Engineer: The target is a HAD hydrolase family protein from Lactobacillales, possibly a single domain of it: LAAILKIKPSEIMAMGDANNDIEMLQFAGLGIAMGNASEYVKSLANDVTASNEEDGVARAIEKYIL

The starting design is an 82-residue minibinder: GDDDDDDGLPLPKYSKKGGKRVPIFLPGGGMSSSEVKDRANYYANNVDAYISSLEKKASSDKFSKRTKDALKKIIAMIKASQ

Where do they meet?

Analyst: A binder strand pairs with the target's strand at M13 and M15. The binder's first helix lies against target I7, I12, M24 and F27, and its third against target A58, I61 and I65. All structures and binding outcomes here are computed, and none is measured.

Engineer: What about K37Q? This lysine in the binder's first helix rests against target F27.

Analyst: By the model, that variant is more likely to bind, and it becomes the current lead. The glutamine keeps the F27 contact and hydrogen-bonds to the backbone of target I7, while binder S33 and Y14 also gain contacts. A neutral amide probably suits a spot offering both an aromatic ring and exposed backbone.

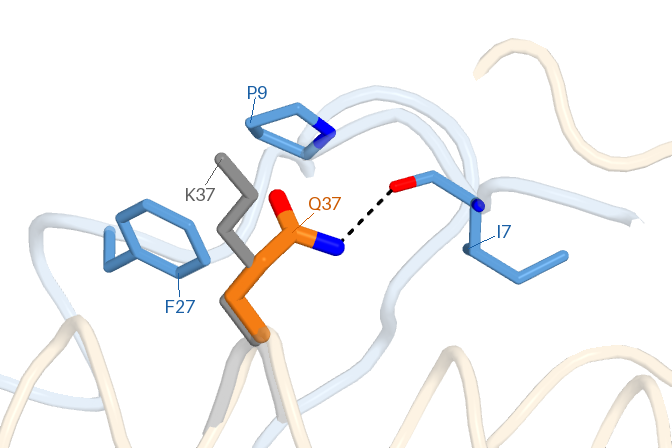
K37Q beside target I7, P9 and F27, with the old side chain gray, the new one orange and target residues blue. Here and below, any dashes link polar atoms that lie close in one sampled model; only those that persist from model to model count as bonds in the text.

Engineer: With Q37 carried forward, how does R66A fare? The arginine, in the third helix, touches target A58 and forms salt bridges with D55 and E62, but sits near positively charged R59.

Analyst: The predicted chance of binding is about the same. Alanine touches only target D55. Relief from the repulsion may offset the lost salt bridges, or these charges may simply matter little.

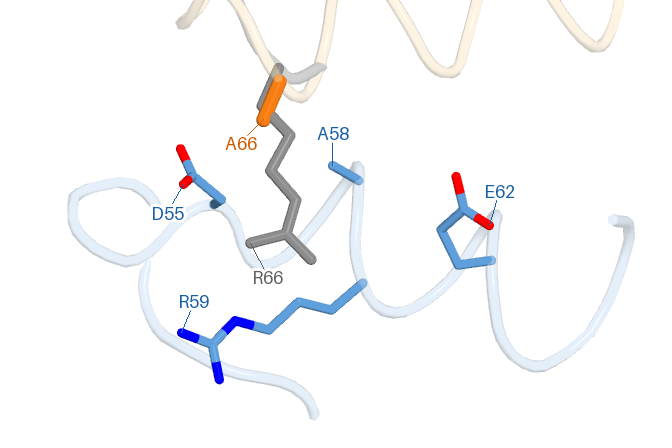
R66A with target D55, A58, R59 and E62.

Engineer: And S64N, where a loop serine hydrogen-bonds to target D55?

Analyst: The model sees no real difference from the current lead. Asparagine also bonds to D55, so either small polar side chain seems to serve.

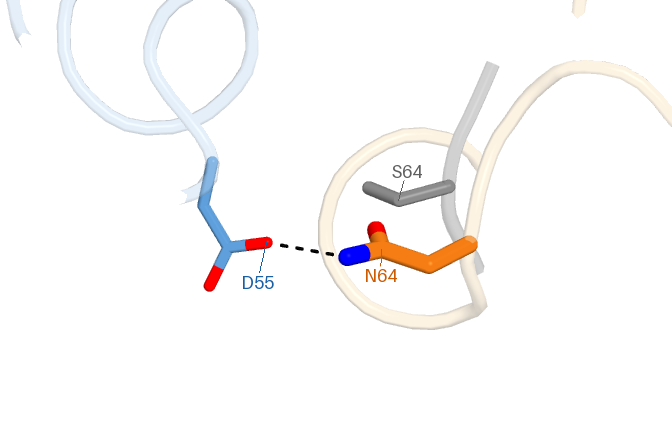
S64N with target D55.

Engineer: A44L changes a first-helix alanine that nestles against target L5 and I7. What happens?

Analyst: Binding becomes less likely in the model. Leucine touches the same residues, but binder Q37 loses its bond to the target I7 backbone, and S33 its backbone bond to target E23. The extra bulk may nudge the helix out of place.

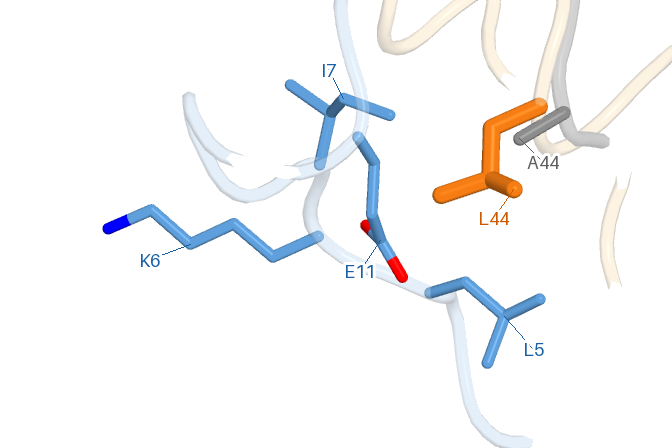
A44L with target L5, K6, I7 and E11.

Engineer: Next door is N45M. In the current lead, the asparagine touches target I4 and L5 and hydrogen-bonds to the L5 backbone.

Analyst: This variant is predicted to be less likely to bind. Methionine still touches L5 but loses the hydrogen bond and the I4 contact. New backbone bonds to target M15 elsewhere apparently don't compensate for the missing amide.

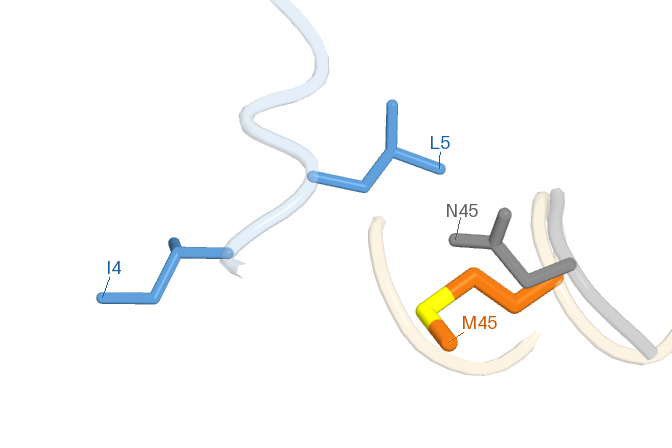
N45M with target I4 and L5.

Engineer: What does M31N do? That loop methionine only grazes target N20, E23 and M24.

Analyst: It lowers the modelled likelihood of binding. Asparagine grazes the same residues, so the contacts don't explain the drop.

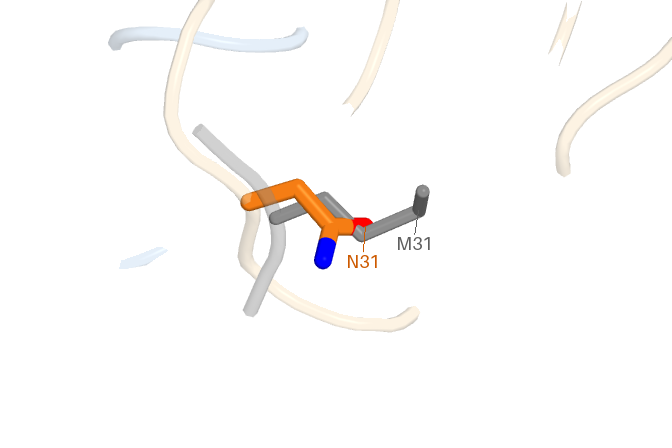
M31N, with no target residue close enough to be drawn.

Engineer: How about S33A, in the first helix? The serine touches target E23 and F27, and bonds to E23 through both its side chain and its backbone.

Analyst: By the model, it is about as likely to bind as the current lead. Alanine keeps both contacts and the backbone bond, which suggests the hydroxyl is dispensable.

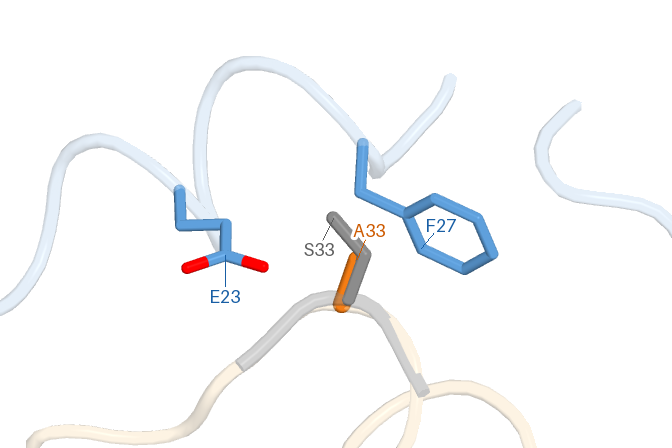
S33A with target E23 and F27.

Engineer: P27E replaces a loop proline lying against target M15, G16, M34 and V57. How does that come out?

Analyst: The prediction hardly moves. Glutamate only brushes M15, but binder L26 and G28 gain backbone hydrogen bonds to that target residue. These may make up for the lost nonpolar contacts.

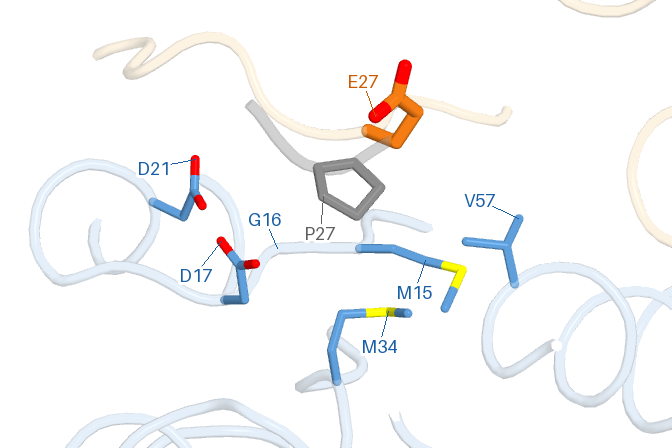
P27E with target M15, G16, D17, D21, M34 and V57.

Engineer: What about N45I, at the asparagine that touches target I4 and bonds to the L5 backbone?

Analyst: The model makes it less likely to bind. Like methionine, isoleucine touches L5 but loses the bond and the I4 contact. Both results suggest that this position needs a hydrogen-bonding side chain, despite its hydrophobic neighbours.

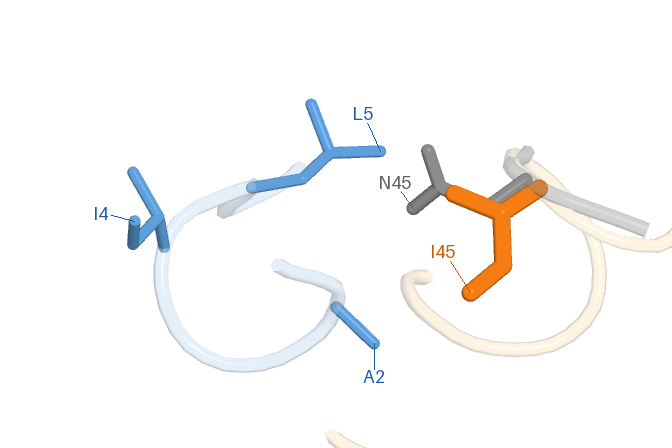
N45I with target A2, I4 and L5.

Engineer: And A70M? This third-helix alanine sits against target A58 and I61.

Analyst: Its computed chance of binding falls below the current lead's. Methionine keeps those contacts and reaches target E62 as well. More contact needn't mean a better fit, and the closely set helices probably favor a small residue.

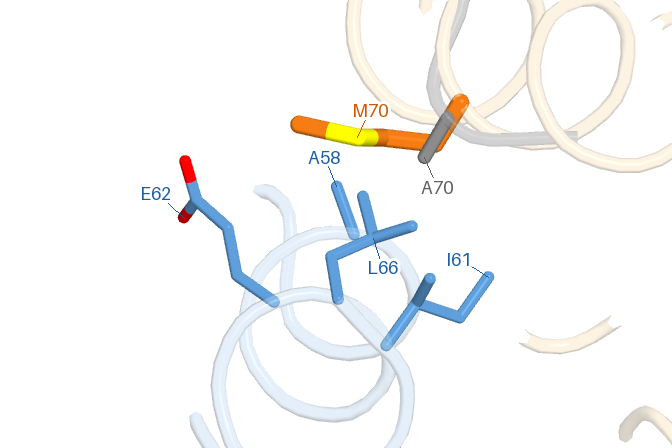
A70M with target A58, I61, E62 and L66.

Engineer: R21W changes a loop arginine that just skims target L5. What is the result?

Analyst: It is neither more nor less likely to bind, by the model. Tryptophan finds no lasting target contact, so its ring seems to add nothing. Binder K20 gains a salt bridge to target E11 without evident benefit.

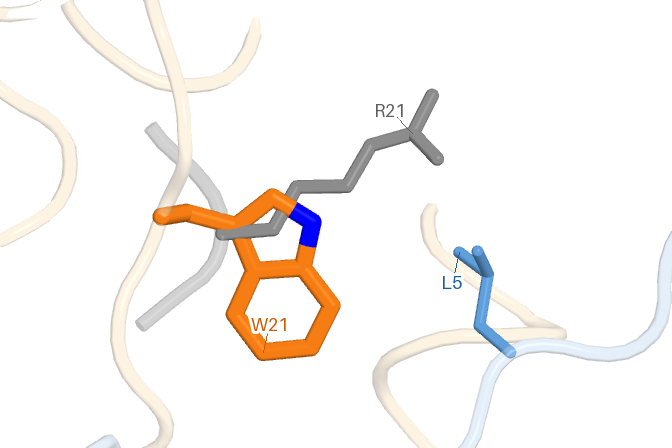
R21W with target L5.

Engineer: How does M77D do? The methionine, in the third helix, lightly touches target I65 and L66.

Analyst: Predicted binding stays about as likely. Aspartate only brushes L66, and the position is probably peripheral enough to tolerate a charge.

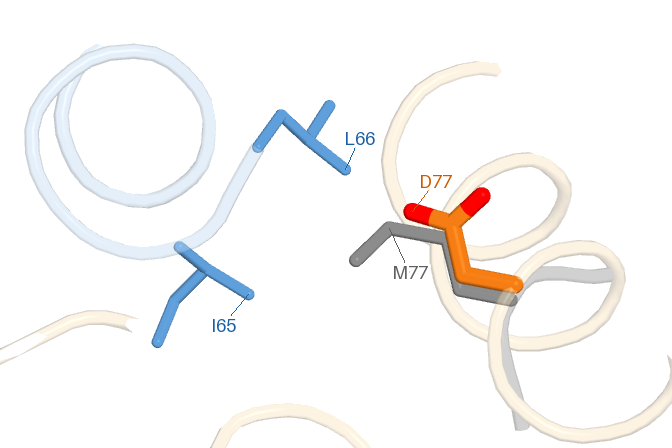
M77D with target I65 and L66.

Engineer: What of R66N, at the arginine that bridges to target D55 and E62 near R59?

Analyst: It comes out level with the current lead in the model. Asparagine touches and hydrogen-bonds to D55, with no salt bridges or like-charge pairing. Together with the alanine result, this suggests the arginine brings little net benefit.

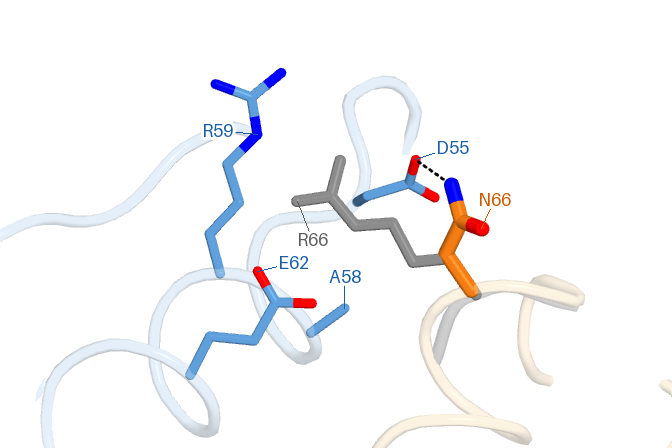
R66N with target D55, A58, R59 and E62.

Engineer: And P10L, at a loop proline with no consistent target contact?

Analyst: The modelled odds of binding are essentially unchanged. Leucine only grazes target I12, presumably too lightly to matter.

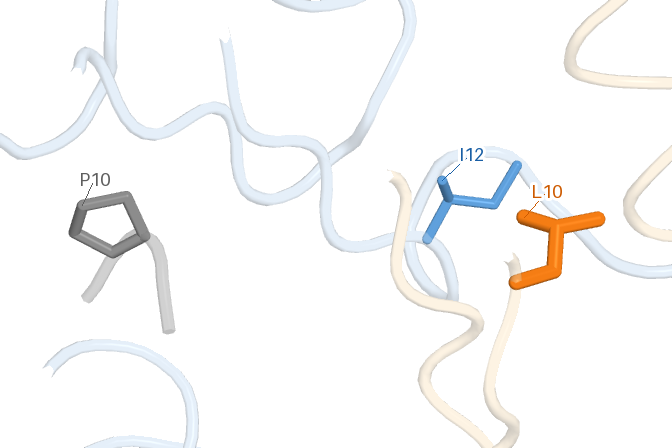
P10L with target I12, the old binder laid onto the new pose.

Engineer: S32G alters a loop serine that makes slight contact with target E23. What follows?

Analyst: The model finds this variant less likely to bind. Glycine makes the same slight contact, so the interface offers no clear cause. Added flexibility just before the first helix is one possibility.

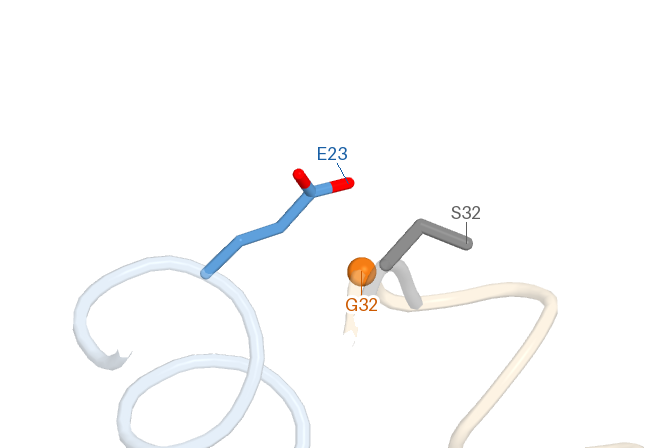
S32G with target E23.

Engineer: How about P10Q, at that proline standing clear of the target?

Analyst: It makes no appreciable difference to the prediction. Glutamine also stays clear, so the position seems indifferent to the polar and nonpolar replacements tried.

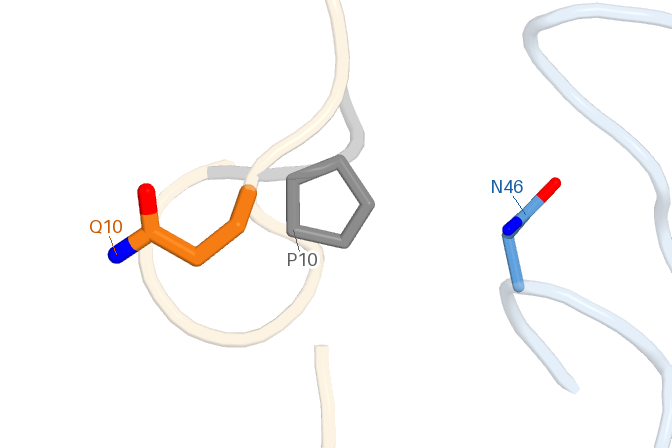
P10Q with target N46.

Engineer: What happens with G30L? In the current lead, this loop glycine only brushes target N20 and D21.

Analyst: Binding is less likely, by the model, although leucine now rests against N20. A bulky hydrophobic group may suit this polar patch poorly, or the loop may need a backbone shape that glycine adopts easily.

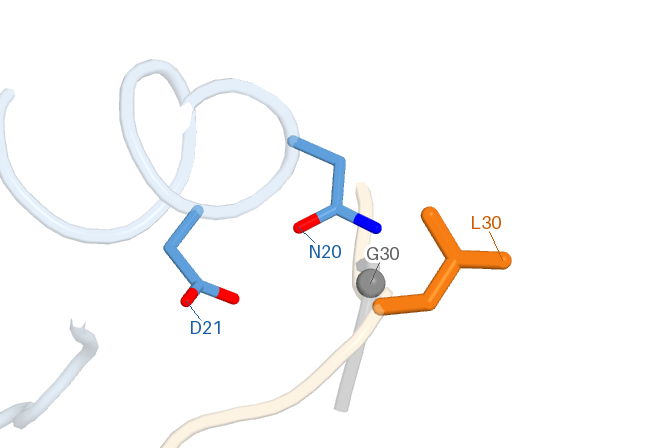
G30L with target N20 and D21.

Engineer: P23I is in the binder's strand. The proline touches target I7 and makes a backbone hydrogen bond with target M13. How does it fare?

Analyst: This variant is more likely to bind, by the model, and becomes the current lead. Isoleucine keeps both interactions and adds a backbone bond to target E11, though binder S33 loses its side-chain bond to target E23. Proline has no backbone NH to donate, so replacing it probably lets the strand pairing extend. Isoleucine's branched shape also suits strands.

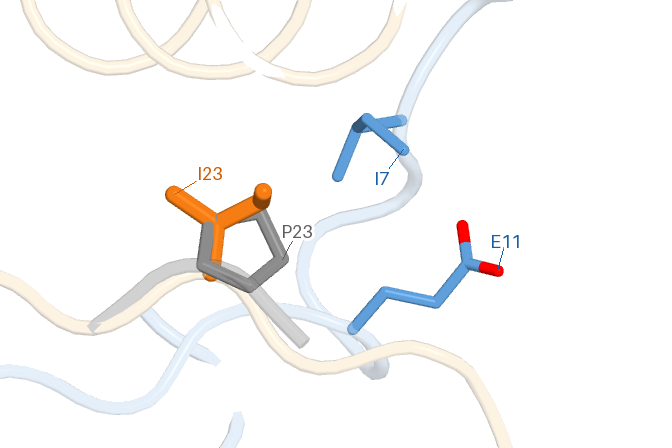
P23I with target I7 and E11.

Engineer: With Q37 and I23 in place, what about F25N? This strand phenylalanine lies against target I12, A14 and M24, and its backbone pairs with M13 and M15.

Analyst: The predicted likelihood of binding drops. Asparagine keeps the backbone bonds and touches A14 and M24, but loses I12. A small polar group probably fills this hydrophobic site less well than the ring.

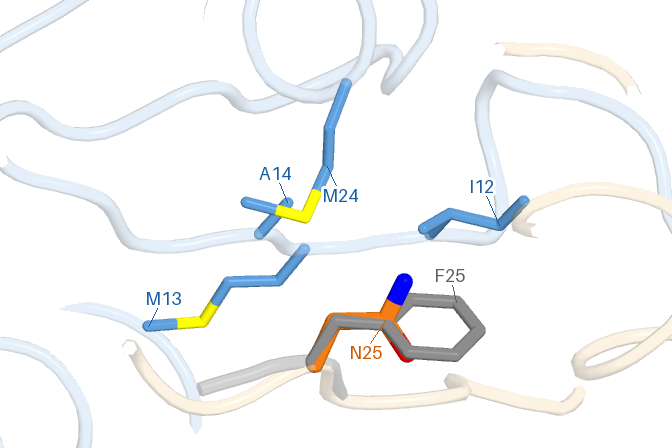
F25N with target I12, M13, A14 and M24.

Engineer: Which design is best overall?

Analyst: The one carrying K37Q and P23I. By the model, it is far more likely to bind than the start, and its interface is confidently predicted. Its sequence is: GDDDDDDGLPLPKYSKKGGKRVIIFLPGGGMSSSEVQDRANYYANNVDAYISSLEKKASSDKFSKRTKDALKKIIAMIKASQ

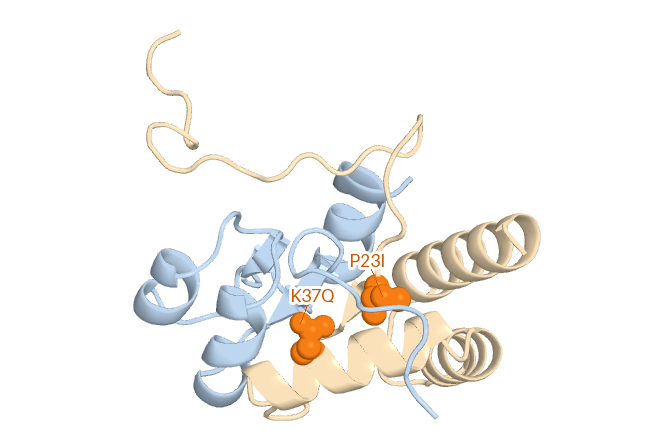
The final complex, with the target pale blue, the binder pale orange and the side chains that differ from the start as orange spheres.

Engineer: So what does this target want from a binder?

Analyst: The predictions favor a strand that pairs with target E11, M13 and M15, with a residue such as isoleucine at binder position 23 and a large hydrophobic one such as phenylalanine at 25. On the first helix, they favor amides at 37 and 45 that bond to the backbone of target I7 and L5. Binder 44 and 70, which sit close against the target, do better as alanine. Binder I24, V36, A40 and I74 supply further hydrophobic contacts, though no variant tests them.

Binder positions 10, 21, 27, 33, 64, 66 and 77 tolerate the changes tried, without predicted gain. The things to avoid are proline at 23, a small polar residue at 25, bulk at 44 or 70, and hydrophobic replacements at 45. The binder's G30, M31 and S32 are also best kept, since each change there lowers the predicted chance of binding despite how little they touch the target.